# Swapping residues in a nanobody against an Aeromonas nuclease-domain protein

The target is the Phage-Barnase-EndoU-ColicinE5/D-RelE like nuclease 2 domain-containing protein from Aeromonas.

Target sequence: MELEDLKGLGVEKRLPAIEQEPPAATQEDAVAVLVSKFGFVGNEASVMMVTPVGDIQVCRGSLPHIVEKRPHARERYVNHAIVTLQNPFEVWEVAYDDGSYRYAFIGTFEERNMMLVVATITPDKILWNFMQSEAKSMNKHRHGKLVYARHK

Starting nanobody, numbered sequentially: ELQLVESGGGLVQAGGSLTVSCAASGFRLVQLITGWSRQAPGKERELVAMINIFDDTTYADTVEGRFTISRDNAKNTLYLQMNSLKPEDTAMYYCVAGRYGNGDLTLDTVDYWGQGTQVTVSG

A model of the two together, with the target as the first chain:
């Protein structure tokens, strides 16, 4: 399968630039940014996100995992993650060694920003992680089964 | 699955005010582009107001300055405050939402429609 060159994408294949959230001072504050932007209210344990490949659950208990890997970074891109889930450039279904499957959502934005959002598929469709990335790094996530493409 | 249920429609005199509401379930409105569409008898549908995930609002020229869209995230509810109502505002008002984030909501990109609530402005 020939893959479209992410580095050379035309502007018509990129979403408008969007504003980052400010970096949070602590991990607890970073989680609070995610809680707010994903739309949790009160003590809700989960909320749903609509995507082109079906509904994906966001679990409050999973949010610390997302921010702890890169302090002061991931929460800045929560709006990009939300938009990438809703309007991805591509979605890939990737098999893992343990027999599970995950979605890799590829987000493309103006100013050459790229976004990876990963969700589980089995047993449940749950947001797993997201990160800002560069075009070169994104190609390693573009394998398995292509299940959605915005421009096809 | 996202469900949108409108309420608050009714009969109002010209120059009056009315608020219509849209209760959402299944998903959080803060994650979607949401808005209000209307259709008068014999007319094409018209998007009159929208609010995006960044809280930016946009209005049709026909209602700007008179209508205000707002969203209560804690109640997962969208509102349309309609002031200075005119007989030409008579229409079925629909709560609408789109799944694709940071673009403008257009009639072609609406993914979800409510059942509608009737607003009738008598002159």
């Amino acid at each position: 399968m020939e893959l479209e060159d992410l580095k050379g994408l035309g502007v018509e294949k990129r979403l408008p630039a969007i504003e980052q959230e400010p970096p949070a001072a602590t991990q607890e504050d970073a989680v609070a940014v995610l809680v707010s932007k994903f739309g949790f209210v009160g003590n809700e344990a989960s909320v749903m996100m609509v995507t082109p490949v079906g509904d994906i659950q966001v679990c409050r208990g999973s949010l610390p995992h997302i921010v702890e890997k890169r302090p002061h970074a991931r929460e800045r891109y929560v709006n990009h993650a939300i938009v990438t889930l809703q309007n991805p450039f591509e979605v890939w279904e990737v098999a893992y060694d343990d027999g599970s499957y995950r979605y890799a959502f590829i987000g493309t934005f103006e100013e050459r920003n790229m976004m990876l959002v990963v969700a589980t598929i089995t047993p449940d469709k749950i947001l797993w992680n997201f990160m800002q990335s560069e075009a070169k790094s994104m190609n390693k996530h573009r394998h398995g089964k292509l299940v959605y493409a915005r421009h096809k | 699955e996202l469900q949108l249920v409108e309420s608050g429609g009714g009969l109002v005199q010209a120059g009056g005010s009315l608020t219509v509401s849209c209760a959402a379930s299944g998903f959080r409105l803060v994650q979607l582009i949401t808005g209000w569409s209307r259709q008068a008898p014999g007319k094409e549908r018209e998007l009159v107001a929208m609010i995006n995930i960044f809280d930016d609002t946009t209005y049709a020229d026909t209602v700007e300055g008179r209508f205000t869209i707002s969203r209560d995230n804690a109640k997962n509810t969208l509102y349309l405050q309609m002031n200075s109502l005119k007989p030409e505002d008579t229409a079925m008002y629909y709560c609408v939402a789109g799944r694709y984030g940071n673009g403008d909501l257009t009639l072609d990109t609406v993914d979800y429609w409510g059942q509608g609530t009737q607003v009738t402005v008598s002159g």

All structures and outcomes here are computed predictions, with no experimental measurements behind them.

## Round 1: N102G

The binder's N102, in CDR3, rests against target I18 and V83. Replacing it with glycine greatly helps predicted binding, and this variant becomes the baseline.

G102 only grazes target L15 and P16, while binder Q31 gains a hydrogen bond to the backbone of target M48. Glycine's flexibility may let the loop relax and the nanobody seat better.

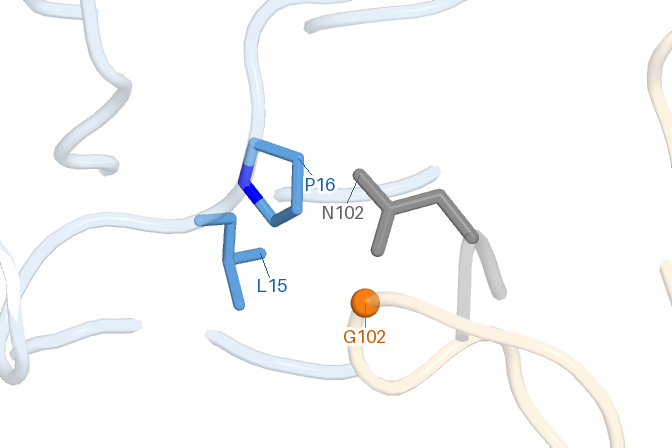
N102G near target L15 and P16, with the old binder laid onto the new pose, the old side chain gray, the new residue orange and target residues blue. These views use one predicted model apiece and draw its polar contacts as dashes; the description keeps to bonds found in a majority of the models.

## Round 2: F54W and Y100T

In CDR2, F54 touches target I18 and N79, and in CDR3, Y100 touches target V83. Swapped into the baseline, F54W and Y100T severely impair modelled binding, so neither is kept.

W54 has the same partners, while T100 loses V83 and makes a backbone hydrogen bond to target Q86. The bulkier tryptophan or the branched threonine could be responsible.

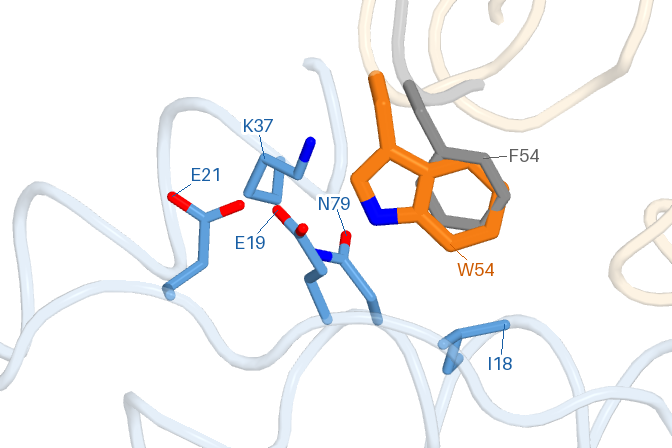
F54W beside target I18, E19, E21, K37 and N79.

## Round 3: R28F and Y112K

R28 in CDR1 forms a salt bridge with target E44, hydrogen-bonds to the G39 backbone and contacts G39, V41 and V47. Y112 in CDR3 just brushes target V50. Following both swaps, the target is expected to be bound far worse than by the baseline, which stays.

The variant cannot be placed reliably on the target. Losing arginine's charge and hydrogen bonding is a plausible cause, though Y112K may contribute.

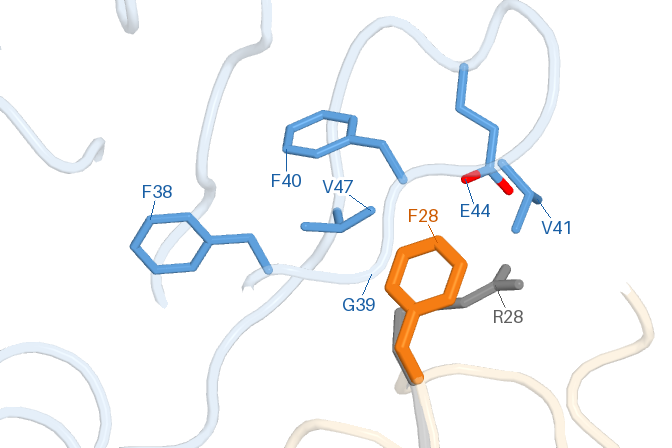
R28F laid onto the earlier design's pose, near target G39, V41, E44 and V47.

## Round 4: G101S

G101 in CDR3 makes only glancing contact with target L15 and N87. The G101S variant is predicted to be a stronger binder than the baseline, and replaces it.

Serine touches those residues just as lightly, but neighboring Y100 gains contact with target I18 and a backbone hydrogen bond to target N87. The benefit is probably indirect, through the shape of the loop.

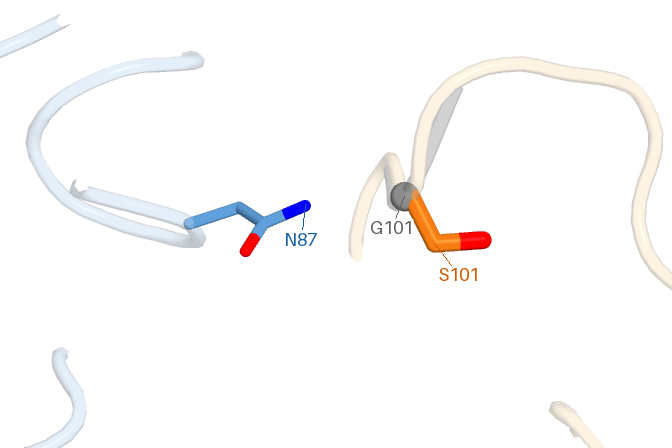
G101S next to target N87.

## Round 5: R28N

Binder R28, which reaches target G39, V47 and E44, becomes asparagine. Modelling this swap suggests much poorer binding, and it is dropped.

N28 keeps the contact and hydrogen bond with G39 but loses V47 and the E44 salt bridge. Binder I53 also loses its backbone hydrogen bond to target K37, and binder Y100 leaves target I18. A short, neutral amide seems unable to replace arginine's reach and charge.

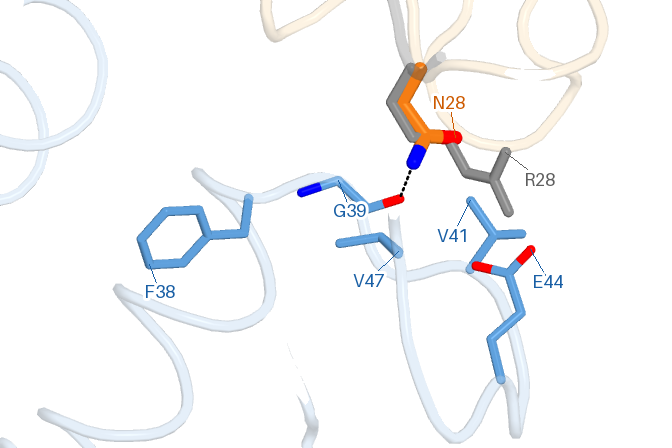
R28N with target F38, G39, V41, E44 and V47.

## Round 6: G102N

This swap restores asparagine at binder position 102, where glycine skims target L15 and P16. Of the two, baseline and variant, the better predicted binder is the baseline.

N102 settles against target P16, but binder Y100 loses target I18. The loop may need a backbone shape that glycine adopts more easily.

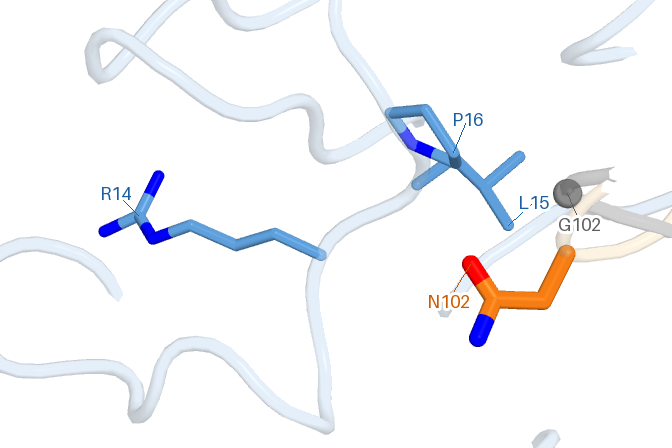
G102N beside target R14, L15 and P16.

## Round 7: I53N

I53 in CDR2 hydrogen-bonds through its backbone to target K37. Changing it to asparagine badly hurts computed binding, so isoleucine stays.

N53 retains that bond, while binder Y100 loses a backbone hydrogen bond to target Q86. Position 53 lies near the target helix carrying I82 and V83, a nonpolar neighborhood that may suit an amide poorly.

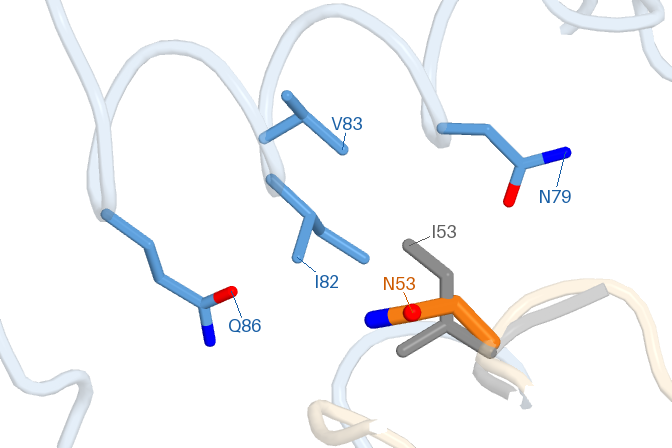
I53N near target N79, I82, V83 and Q86.

## Round 8: I53V

Valine trims one carbon from binder I53, whose backbone bonds to target K37. Introduced into the baseline, the change sharply impairs predicted binding and is discarded.

The K37 bond survives, but F27 in CDR1 loses target M49. A small shift in seating is possible, although the contacts hardly explain so large a penalty.

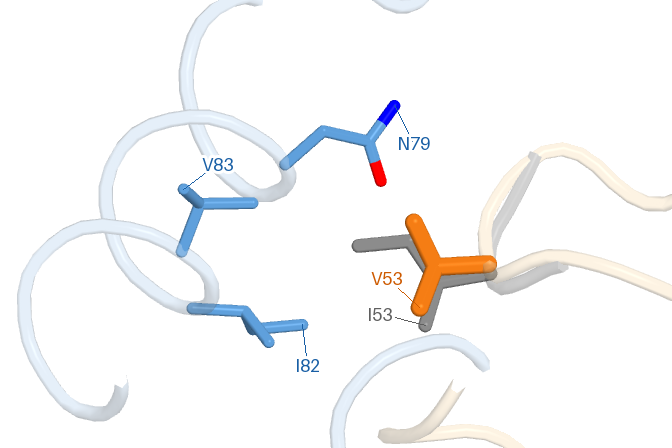
I53V near target N79, I82 and V83.

## Round 9: Q31N and I53V

Q31 in CDR1 hydrogen-bonds to the backbones of target F38 and M48, lies against M49 and bonds through its own backbone to Q86. Binder I53 bonds to target K37. With both side chains shortened, the target is predicted to be bound far less well, and the baseline stands.

N31 loses the M48 bond, perhaps for lack of reach. V53 only grazes target K37, N79 and V83, while binder R28 picks up target V41. Since I53V is costly alone, Q31N's share is unclear.

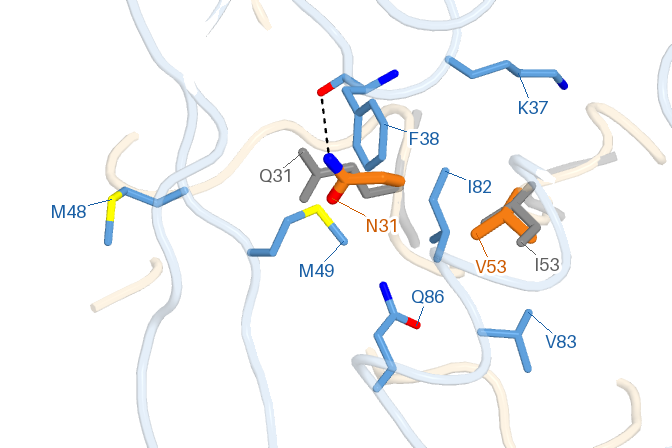
Q31N and I53V among target K37, F38, M48, M49, V83 and Q86.

## Round 10: R28S and Q31V

Both swaps fall in CDR1, where R28 engages target G39, V47 and E44, and Q31 engages target F38, M48, M49 and Q86. The variant is computed to be a weaker binder than the baseline and is set aside.

S28 merely contacts G39. V31 cannot form side-chain hydrogen bonds, but it keeps the backbone bond to Q86 and nestles against target F38, M49 and I82. That hydrophobic contact may partly offset the lost polar interactions.

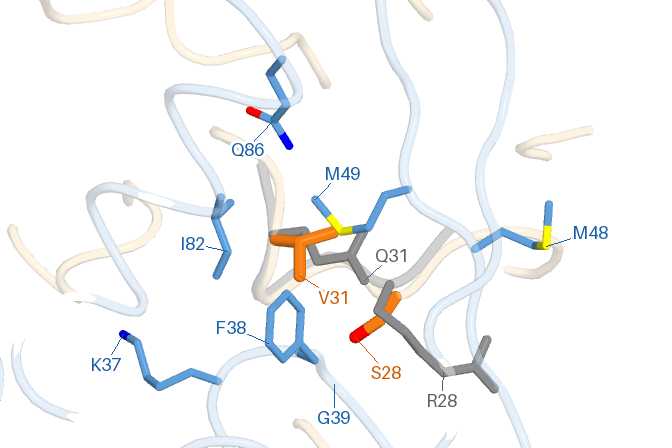
R28S and Q31V with target F38, G39, M48, M49, I82 and Q86.

## Round 11: I53D

Aspartate replaces binder I53, the backbone partner of target K37. The calculation suggests far poorer binding, leaving the baseline unchanged.

No dependable binding mode emerges, so there are no new contacts to read. Partly burying a negative charge near target I82 and V83 would probably be expensive.

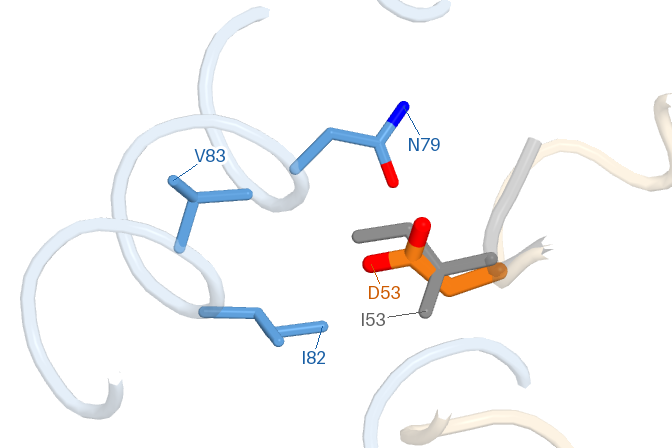
I53D laid onto the earlier design's pose, near target N79, I82 and V83.

## Round 12: I53V and Y112T

Binder I53 bonds to target K37, and binder Y112 lightly touches target V50. Between the baseline and this double swap, the predictions favor the baseline by a wide margin.

V53 keeps its backbone bond, T112 has no consistent target contact, and binder Y100 loses target I18. I53V could account for the drop by itself, so this says little about position 112.

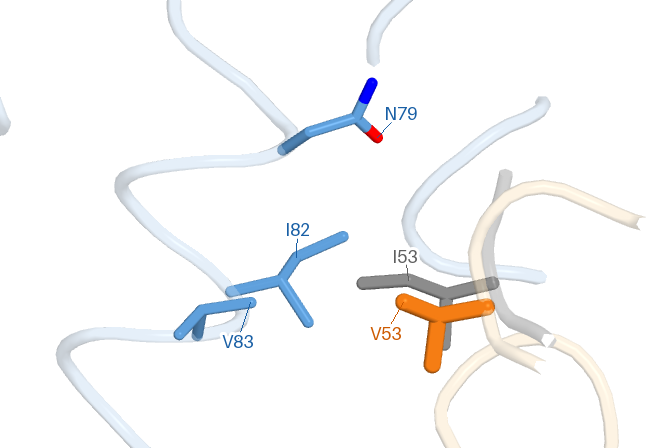
I53V alongside target N79, I82 and V83.

## Round 13: F27Y and Y100A

F27 in CDR1 lies across target strand residues M48, M49, V50 and D55. Binder Y100 contacts target I18 and V83, with backbone hydrogen bonds to Q86 and N87. Evaluated together, the swaps help predicted binding, and both enter the baseline.

Y27 gives up M49 but adds a hydrogen bond to D55, presumably through its hydroxyl. A100 loses the ring's contacts yet keeps both backbone bonds. The D55 bond is an appealing explanation, but neither swap is tested alone.

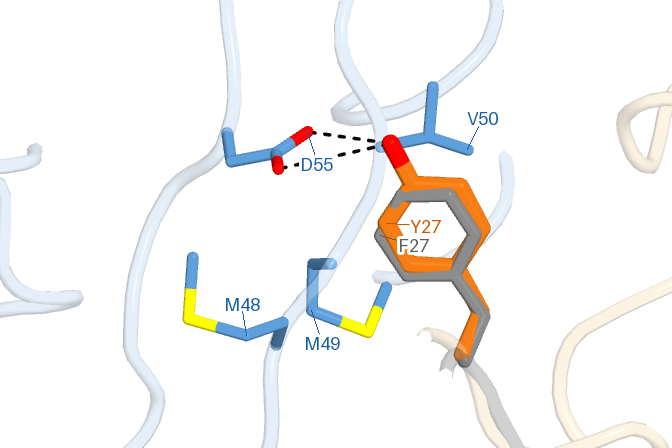
F27Y against target M48, M49, V50 and D55.

## Round 14: I53W

Tryptophan puts a large aromatic ring at binder position 53, where isoleucine's backbone bonds to target K37. In the new baseline, this change strongly impairs modelled binding and is not retained.

W53 keeps the bond and adds contacts with target N79 and V83, and binder A100 also reaches V83. Those gains do not explain the result, though the ring may be too bulky to fit without strain.

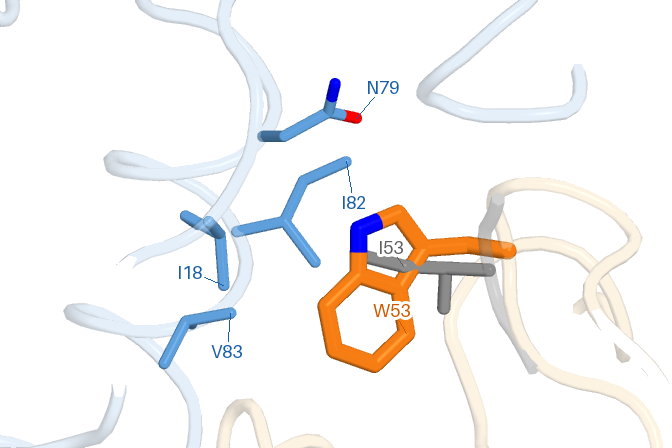
I53W with target I18, N79, I82 and V83.

## Round 15: V30H and R99L

V30 in CDR1 skims target S36 through G39, while R99 in CDR3 leans on target V50 and Q86. After these swaps, the target is expected to be bound much more weakly, so the baseline holds.

H30 presses against target K37, L99 retains both partners, and binder A100 gains target V83. Histidine may crowd the end of the target helix, or leucine may lack useful polarity, but the contacts single out neither.

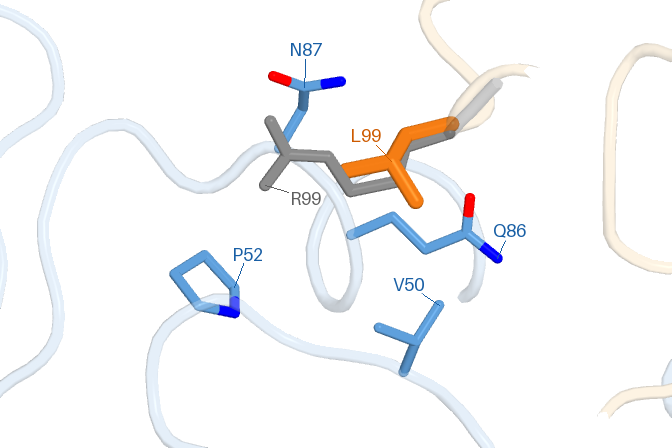
R99L near target V50, P52, Q86 and N87.

## Round 16: R28S

Serine now replaces binder R28, the partner of target G39, V47 and E44, with no accompanying swap. This variant is a far weaker predicted binder than the baseline and is dropped.

S28 still touches G39 but loses the hydrogen bond, the salt bridge and V47, while binder Q31 gains contact with target F38. As with asparagine, lost length and charge are the likely cause. Round 10's milder penalty hints that Q31V compensates, though the baselines differ.

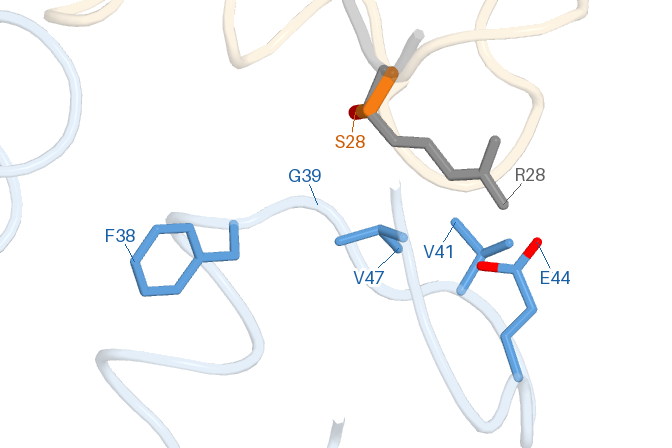
R28S with target F38, G39, V41, E44 and V47.

## Round 17: G102N

Binder G102 now brushes target P16 and I18, and asparagine is tried with A100 nearby. Modelling suggests poorer binding, so glycine remains.

N102 contacts both residues and hydrogen-bonds to the P16 backbone. These additions apparently do not repay the loss of glycine's conformational freedom.

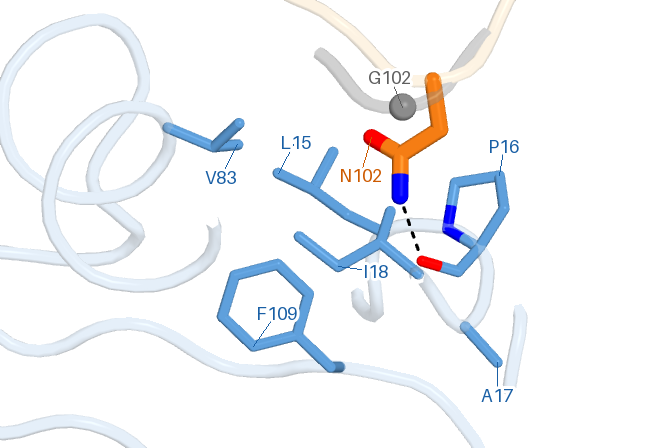
G102N near target L15, P16, A17, I18 and V83.

## Round 18: G102I

Isoleucine puts a hydrophobic side chain where binder G102 lightly meets target P16 and I18. Of the two designs, the baseline is again the better predicted binder.

I102 lies against target L15, P16 and I18, a reasonable chemical match. With polar and nonpolar replacements both trailing glycine, backbone geometry probably matters more here than added contact.

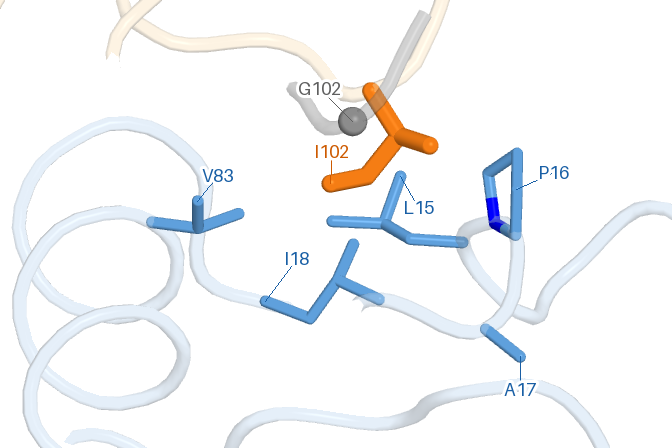
G102I near target L15, P16, A17, I18 and V83.

## What this target wants from a binder

The best design comes from round 13 and carries F27Y, Y100A, G101S and N102G. It is predicted to bind far better than the start, with a confidently modelled interface.

Final sequence: ELQLVESGGGLVQAGGSLTVSCAASGYRLVQLITGWSRQAPGKERELVAMINIFDDTTYADTVEGRFTISRDNAKNTLYLQMNSLKPEDTAMYYCVAGRASGGDLTLDTVDYWGQGTQVTVSG

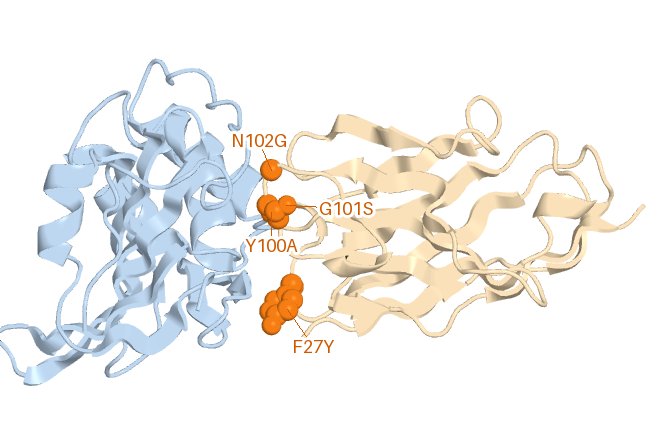
The final complex, with the target pale blue, the binder pale orange and side chains that differ from the start as orange spheres.

In CDR1, the predictions favor an aromatic residue at 27, where tyrosine can bond to target D55, and a long, positive arginine at 28 for target E44, G39 and V47. Glutamine at 31 reaches the backbones of target F38 and M48, although it is never swapped alone.

In CDR2, they favor isoleucine at 53 over every smaller, larger, polar or charged replacement tried. F54 supplies an aromatic surface for target I18 and N79.

In CDR3, R99 rests on target V50 and Q86, and position 100 bonds to target Q86 and N87 through its backbone, so alanine serves there alongside Y27. Serine at 101 and glycine at 102 are preferred, probably for loop shape.

The predictions argue against shortening or neutralizing R28, replacing I53 even conservatively, and filling position 102 just to gain contacts.